Designing a nanobody against NarL

A protein surface that mixes nonpolar side chains with charged and polar groups poses two demands at once. A binder must fit closely enough to displace water from the nonpolar parts, yet offer a partner to any charge it buries. Here the surface belonged to NarL, a bacterial nitrate/nitrite response regulator.

Target sequence: MATRPGSIDELTPREMDVLRLLGQGLPNRQIAARLDINERTVKYHVSAILAKLEASNRTEAIMRAIERGLITLEG

Starting nanobody: EVQLVESGGGLVQAGESLRLSCAASGSLSNIKLTGWYRQPPGKQREGVAAILNNGLPLYAESVKGRFAISKANAKNTVYLQMNSLRPEDTAVYYCKVVDIGGAYWGQGTQVTVSS

Computed backbone of the complex, before any changes:
Amino acid sequence: MATRPGSIDELTPREMDVLRLLGQGLPNRQIAARLDINERTVKYHVSAILAKLEASNRTEAIMRAIERGLITLEG
Amino acid sequence: EVQLVESGGGLVQAGESLRLSCAASGSLSNIKLTGWYRQPPGKQREGVAAILNNGLPLYAESVKGRFAISKANAKNTVYLQMNSLRPEDTAVYYCKVVDIGGAYWGQGTQVTVSS
Repeated sequence: MATRPGSIDELTPREMDVLRLLGQGLPNRQIAARLDINERTVKYHVSAILAKLEASNRTEAIMRAIERGLITLEG
Repeated sequence: EVQLVESGGGLVQAGESLRLSCAASGSLSNIKLTGWYRQPPGKQREGVAAILNNGLPLYAESVKGRFAISKANAKNTVYLQMNSLRPEDTAVYYCKVVDIGGAYWGQGTQVTVSS
């Protein structure tokens, strides 16, 4: 049994929704529209995602999420 | 058994361009992502740009509009075109590949931008 660092159960379901859309390259405004929430709420989720993934920017967060199997690439 | 070799780094003046290459060798079965990180002097390594397996490019805000990532699928090579370089872009640039079997790093290539 492989030991895995980190934990995906620390991202909330809404944070996971936002992370998936970040991985599609959508800007915050389009994420907000897709999830029917305001852009301020999206920014809050992005900040939480950065903190939980220990990423310095959203591109790094997406890279780390893909590495850890938290998101998959869907065209 | 996957090896990544970066090239194209060097010393340039502010405003000039460089193109980095990252060539992958060895057996890669299912690449999820290829990307670039950089480590500025005295700072932590940070993500710069990535290209996802569906072709979607991602950029850090600090380089958006100046850097362009692309890949040549037939050569298993990813490029980072760096335009309008600034002294703050000075860093060791690392290539990273994530595939189903793991994550792999290159050895790094130095980019130095003088004013």

None of these binders was made or assayed, and all structures and binding effects were predicted. Residues are numbered sequentially along each chain, not by an antibody scheme. Substitutions always refer to the nanobody, whose binding loops are CDR1, CDR2 and CDR3. Each trial modified the best design so far, initially a nanobody that could not be placed reliably on NarL.

Trial 1. K32W in CDR1 and A50R in CDR2 replaced residues with no established contacts. Against the target, the variant was predicted to perform worse than the starting design. Its placement remained uncertain, so no contact could explain the effect of these larger side chains.

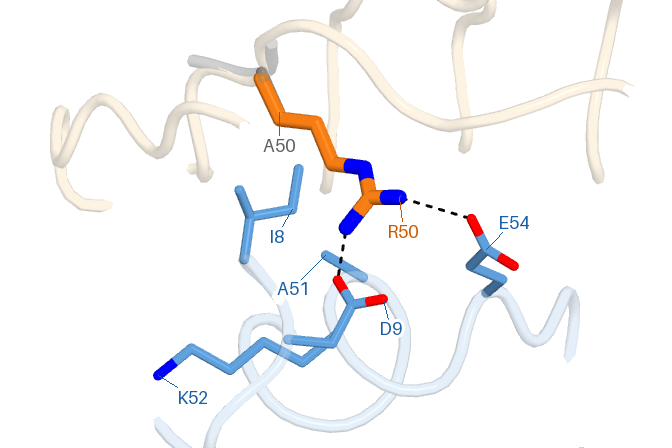
A50R near NarL Asp9, Lys52 and Glu54, with the old binder laid onto the new pose (old side chain gray, new orange, target residues blue). Throughout, dashed lines are the polar contacts of just the one model drawn; the text counts only contacts that most of the models share.

Trial 2. A50I in CDR2 and A103I in CDR3 enlarged two alanines, again without known partners. Evaluated computationally, the pair hurt binding. The added nonpolar bulk produced no dependable binding mode, and the starting design was kept.

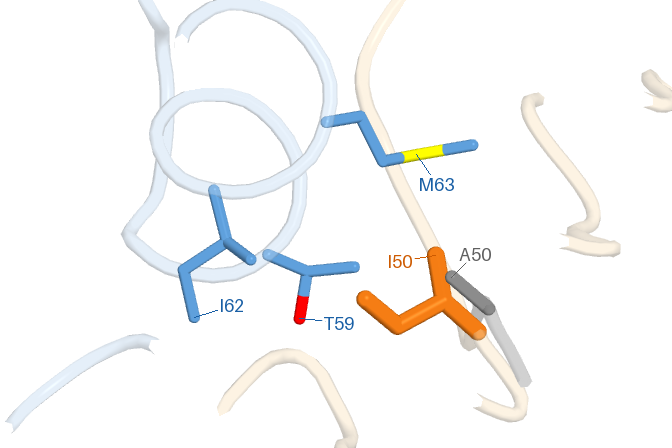
A50I with NarL Thr59, Ile62 and Met63.

Trial 3. N54T exchanged a CDR2 asparagine, also without defined contacts, for threonine. The variant was predicted to bind far better and became the best design so far. The nanobody now had a credible position, with Thr54 grazing NarL Leu73 and Glu74. So light a contact hardly explained the gain; the branched side chain may have helped shape the loop.

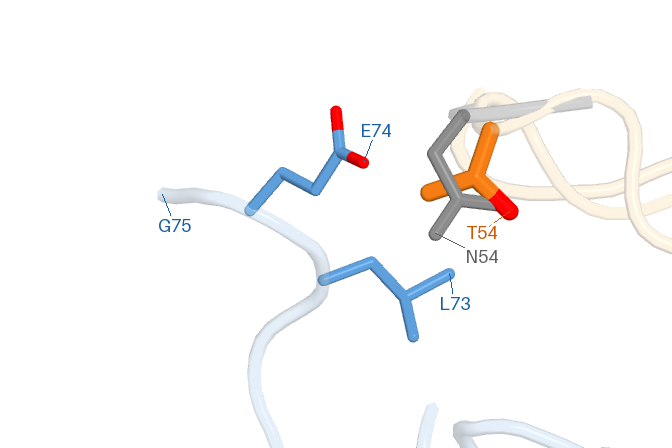
N54T with NarL Leu73, Glu74 and Gly75.

Trial 4. T54V replaced the hydroxyl of that threonine, beside NarL Leu73 and Glu74, with a methyl. Relative to the best design so far, predicted binding deteriorated sharply, and the placement became unreliable again. Valine has nearly the shape of threonine, so the hydroxyl probably mattered as well, although no hydrogen bond from it to the target was identified.

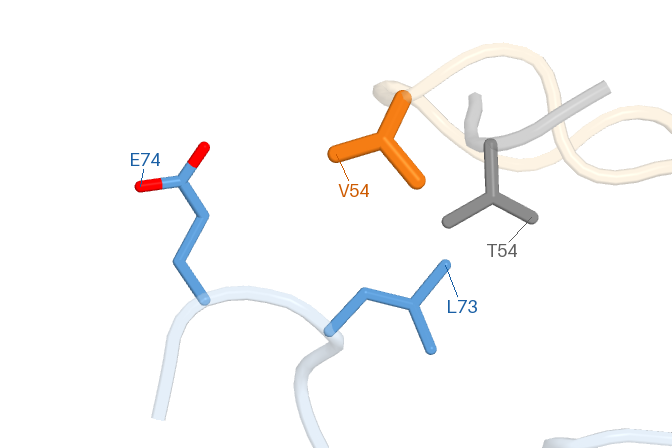
T54V with NarL Leu73 and Glu74.

Trial 5. K32I altered a CDR1 lysine lying against NarL Ile66, and V98A shortened a CDR3 valine resting on NarL Glu67. The variant performed far worse in the prediction, with no clear binding mode. Both substitutions reduced side-chain reach, which may have uncovered this helix of the target, but their effects could not be separated.

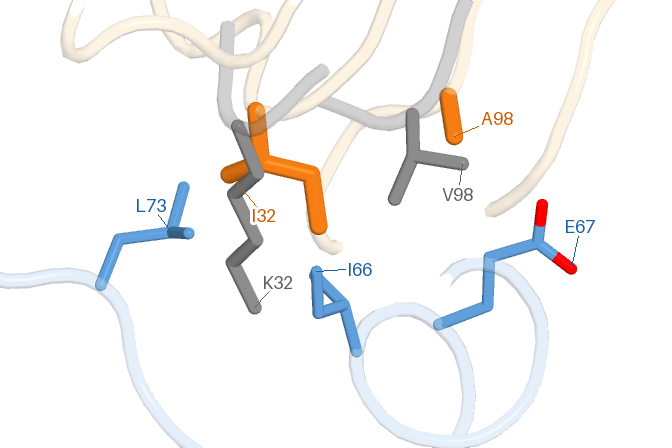
K32I and V98A with NarL Ile66, Glu67 and Leu73.

Trial 6. N53S and L58F both fell in CDR2, where Asn53 leaned on NarL Leu73 and Leu58 covered NarL Thr59 and Ile62. Together they helped modelled binding, and both were carried forward. Ser53 only brushed Leu73, while Phe58 kept the leucine's partners and added NarL Gly23 and Gly25. Glycines leave backbone exposed for a flat ring to lie on, but this trial could not show which substitution supplied the gain.

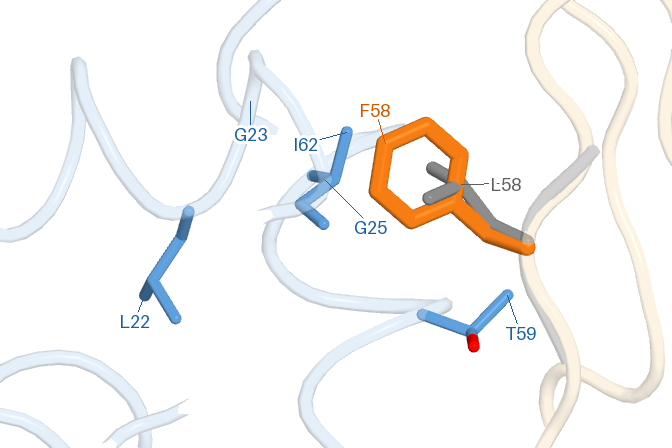
L58F with NarL Gly23, Gly25, Thr59 and Ile62.

Trial 7. L56V shortened a CDR2 leucine touching NarL Gln24, and K96S removed the CDR3 lysine that formed a salt bridge with NarL Glu67. The variant was expected to bind far worse, and it could no longer be positioned with confidence. Serine can neither match the reach of lysine nor balance a carboxylate's charge, a plausible cause, though the valine may have contributed.

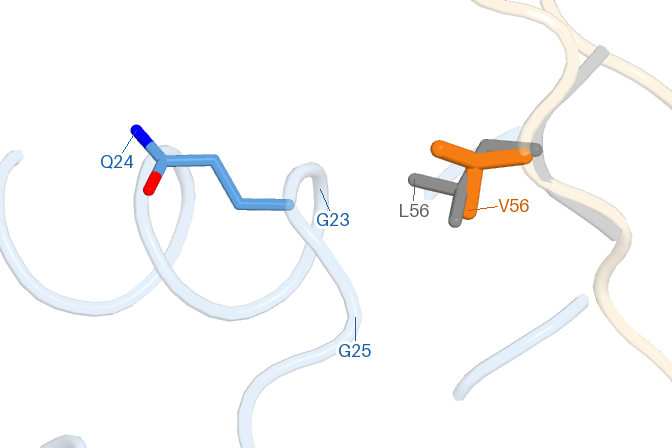
L56V with NarL Gly23, Gln24 and Gly25.

Trial 8. L56F, on its own, put a ring in place of the leucine against NarL Gln24. Computed binding deteriorated. Phe56 kept that contact and also reached NarL Gly25, so a wider footprint was not enough. The rigid ring perhaps suited this polar edge less well than leucine did.

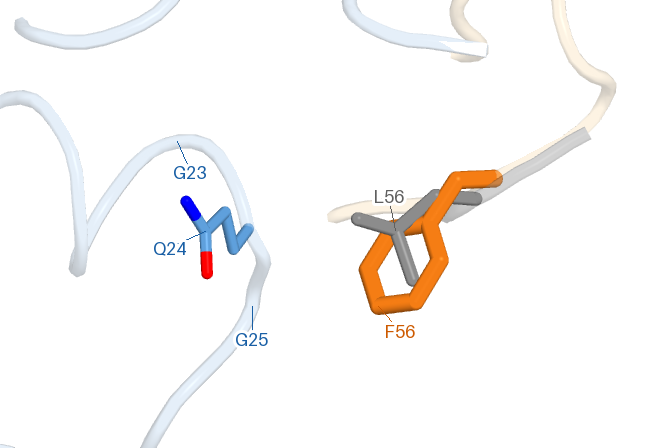
L56F with NarL Gly23, Gln24 and Gly25.

Trial 9. A50L and L52I changed two CDR2 residues facing nonpolar side chains: Ala50 met NarL Met63, and Leu52 met NarL Ile66 and Leu73. The variant was predicted to perform far worse and had no trustworthy placement. Leucine may have crowded Met63, consistent with the earlier enlargements at position 50, or isoleucine may have branched too near the backbone.

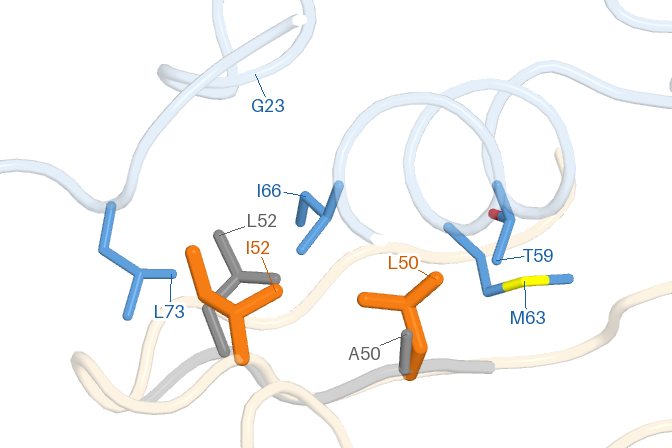
A50L and L52I with NarL Met63, Ile66 and Leu73.

Trial 10. G35Q added a side chain in CDR1 where glycine just reached NarL Met63, and F58W enlarged the ring over NarL Gly23, Gly25, Thr59 and Ile62. In the model, the pair hurt binding badly and left the binding mode unresolved. Either substitution could have overfilled a closely fitted space.

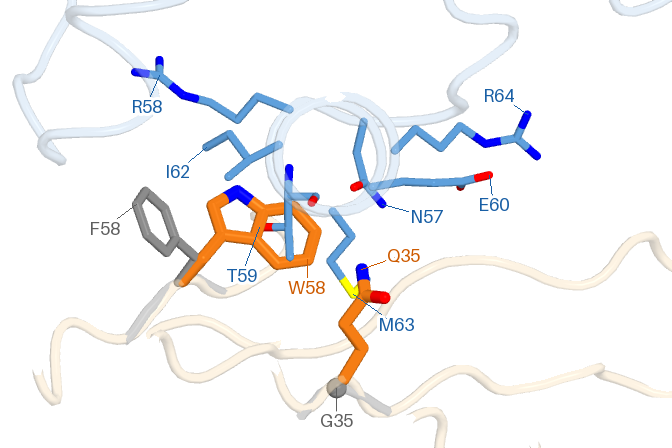
G35Q and F58W near NarL Thr59, Glu60, Ile62 and Met63, with the variant laid onto the earlier design's pose.

Trial 11. P57R replaced a CDR2 proline with no lasting target contact, and A103S added a hydroxyl to the CDR3 alanine against NarL Glu67. The variant was predicted to bind better, and both substitutions joined the best design so far. Ser103 made a hydrogen bond to Glu67, while Arg57 found no steady partner. A new donor for the carboxylate was the likelier explanation, but an indirect effect of the arginine remained possible.

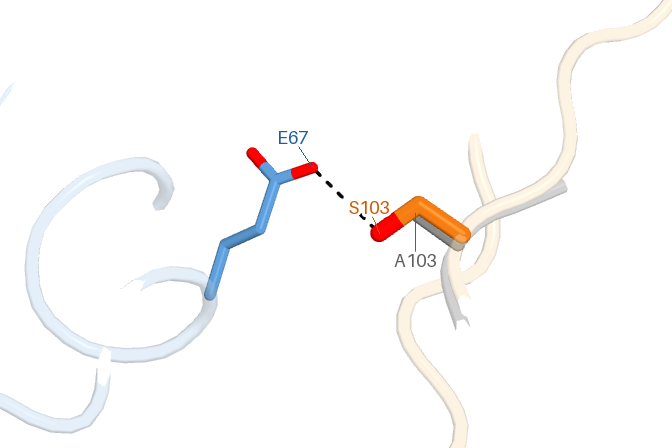
A103S with NarL Glu67.

Trial 12. F58L restored leucine where the ring covered NarL Gly23, Gly25, Thr59 and Ile62. Predicted binding stayed about the same, and Phe58 was retained. Leu58 touched only Thr59 and Ile62, but the nanobody's Leu56 picked up Gly25 and its Thr54 settled against NarL Leu73, perhaps compensating. The ring thus seemed dispensable, hinting that N53S had mattered in trial 6.

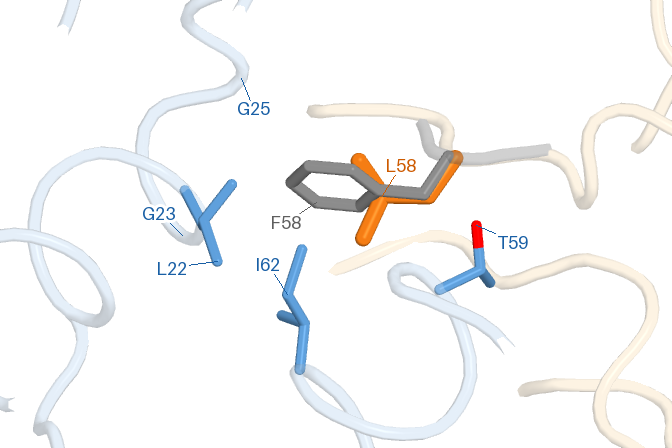
F58L with NarL Gly23, Gly25, Thr59 and Ile62.

Trial 13. V98F enlarged the CDR3 valine resting on NarL Glu67. Against the target, the variant was computed to perform worse. Phe98 reached NarL Ile66 as well as Glu67, but the nanobody lost its Lys32 contact with Ile66 and its Ser103 hydrogen bond to Glu67. In this setting, the ring apparently gained surface at its neighbors' expense.

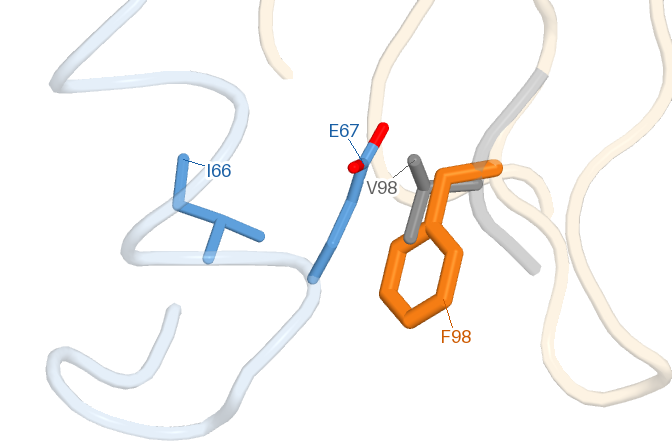
V98F with NarL Ile66 and Glu67.

Trial 14. L52G removed the side chain against NarL Ile66 and Leu73, and F58M put a flexible chain in place of the ring over NarL Gly23, Gly25, Thr59 and Ile62. The pair greatly hurt predicted binding, and no reliable placement survived. Since position 58 had tolerated leucine, a cavity and a looser backbone at position 52 were the stronger suspects.

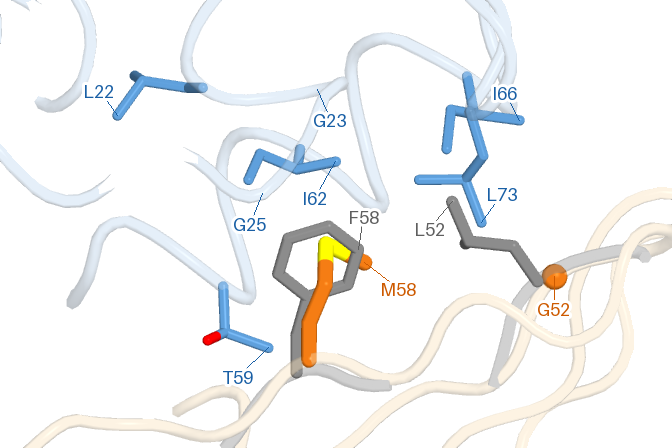
L52G and F58M with NarL Thr59, Ile62, Ile66 and Leu73.

Trial 15. L33I reshaped a CDR1 leucine against NarL Met63 and Ile66, and S53N restored asparagine where serine skimmed NarL Leu73. The variant was expected to bind worse. Ile33 kept both partners and Asn53 lay more fully on Leu73, while the nanobody's Leu56, Phe58 and Lys96 gained NarL Gly25, Leu22 and Met63, respectively. These contacts did not explain the decline, which fitted a preference for Ser53 without isolating it.

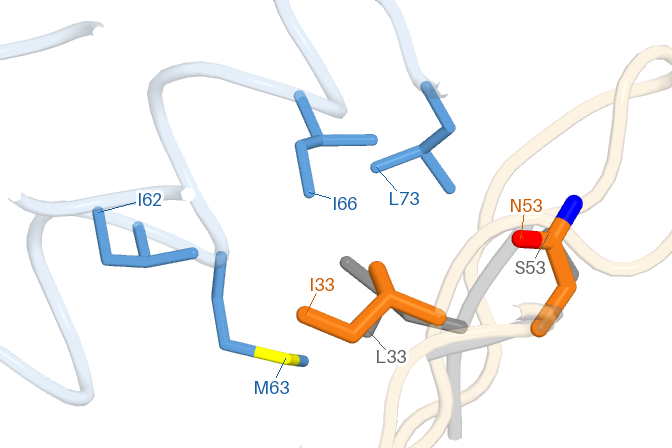
L33I and S53N with NarL Met63, Ile66 and Leu73.

Trial 16. L33F and V98F introduced rings where Leu33 met NarL Met63 and Ile66 and where Val98 met NarL Glu67. Modelled binding was essentially unchanged, and neither substitution was adopted. Phe33 extended to Glu67 and Phe98 to Ile66. The nanobody's Lys32 again lost Ile66, but its Ser103 hydrogen bond survived. Comparison with trial 13 suggested that Phe33 offset the cost of Phe98.

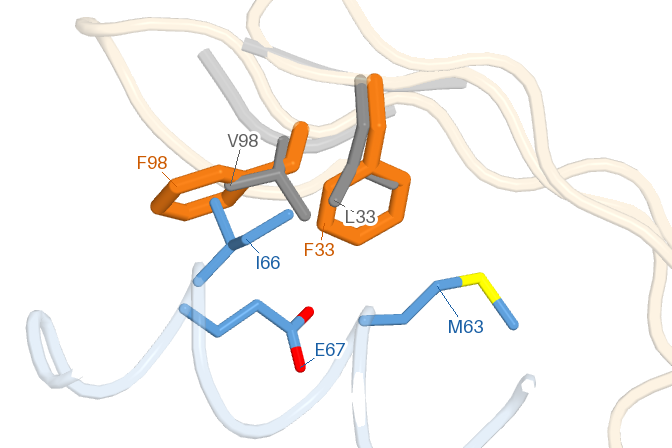
L33F and V98F with NarL Met63, Ile66 and Glu67.

Trial 17. L52F enlarged the leucine on NarL Ile66 and Leu73, and S53K lengthened the serine at the edge of Leu73. The variant performed far worse in the prediction. Phe52 added NarL Ile62, Lys53 made only glancing contact with Leu73, and the nanobody's Thr54 drew against Leu73. Lost contacts were not the explanation; a strained ring or a charge beside nonpolar surface might have been.

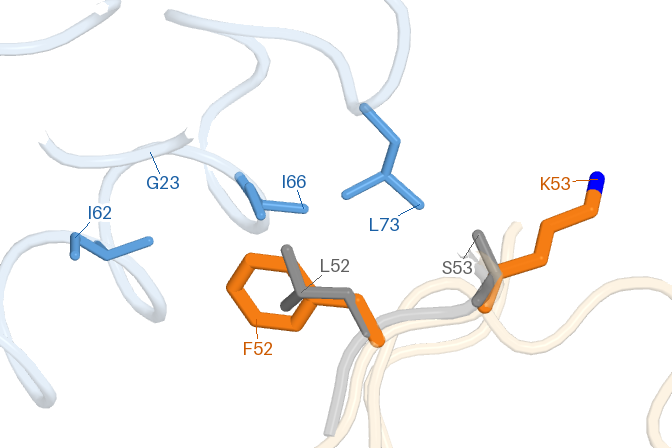
L52F and S53K with NarL Ile62, Ile66 and Leu73.

Trial 18. T54L replaced the threonine grazing NarL Leu73 and Glu74, and L56G removed the side chain on NarL Gln24. Together they hurt computed binding severely. Leu54 lay against NarL Glu74 and Gly75, while Gly56 held no persistent contact. Losing the hydroxyl probably cost something, as in trial 4, though the missing Leu56 side chain could also have been responsible.

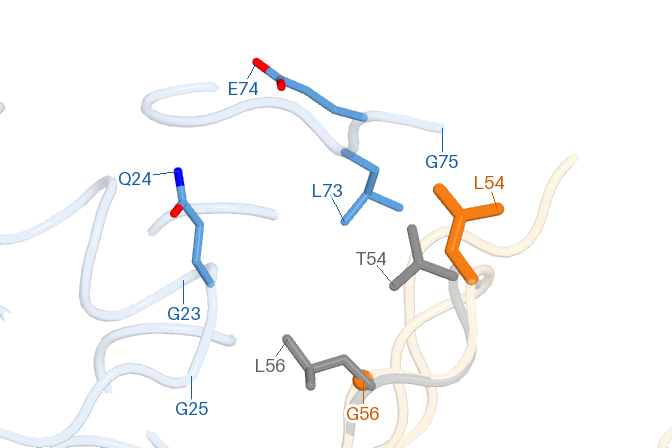
T54L and L56G with NarL Gln24, Leu73, Glu74 and Gly75.

The best design overall came from trial 11 and carried N53S, N54T, P57R, L58F and A103S. It had a confidently modelled interface and was predicted to bind far better than the starting nanobody.

Final sequence: EVQLVESGGGLVQAGESLRLSCAASGSLSNIKLTGWYRQPPGKQREGVAAILSTGLRFYAESVKGRFAISKANAKNTVYLQMNSLRPEDTAVYYCKVVDIGGSYWGQGTQVTVSS

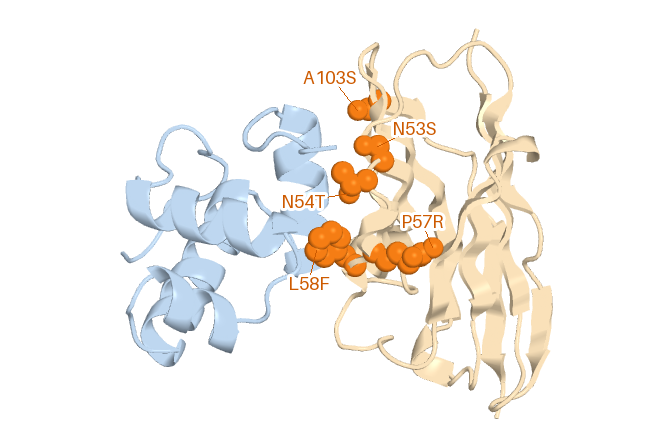
The whole final complex, with NarL pale blue, the nanobody pale orange and the side chains that differ from the start as orange spheres.

The predictions favored a close nonpolar fit over NarL Ile62, Met63, Ile66 and Leu73. The nanobody supplied it through Leu33, a small Ala50, Leu52, the long side chain of Lys32, and phenylalanine or leucine at position 58. Its framework Tyr37 rested on NarL Glu60 and Met63. Backbone hydrogen bonds, which call for no particular side chain, linked its Gly47 to NarL Asn57 and Glu60, and its Tyr59 and Ala60 to NarL Thr59.

Around NarL Glu67, the favored arrangement was a positive charge at nanobody position 96, a small hydrogen-bond donor at 103 and a compact valine at 98. Leucine at 56 suited NarL Gln24. Near NarL Leu73, the predictions favored threonine at 54, the clearest single-residue preference, and more tentatively serine at 53.

They argued against a purely nonpolar residue at 54, a ring at 56, and a ring at 98 on its own. Variants that enlarged positions 35 or 50, replaced Leu52 or removed Lys96 also fared poorly, although each carried a second substitution. Extra contacts were not a dependable guide to better predicted binding.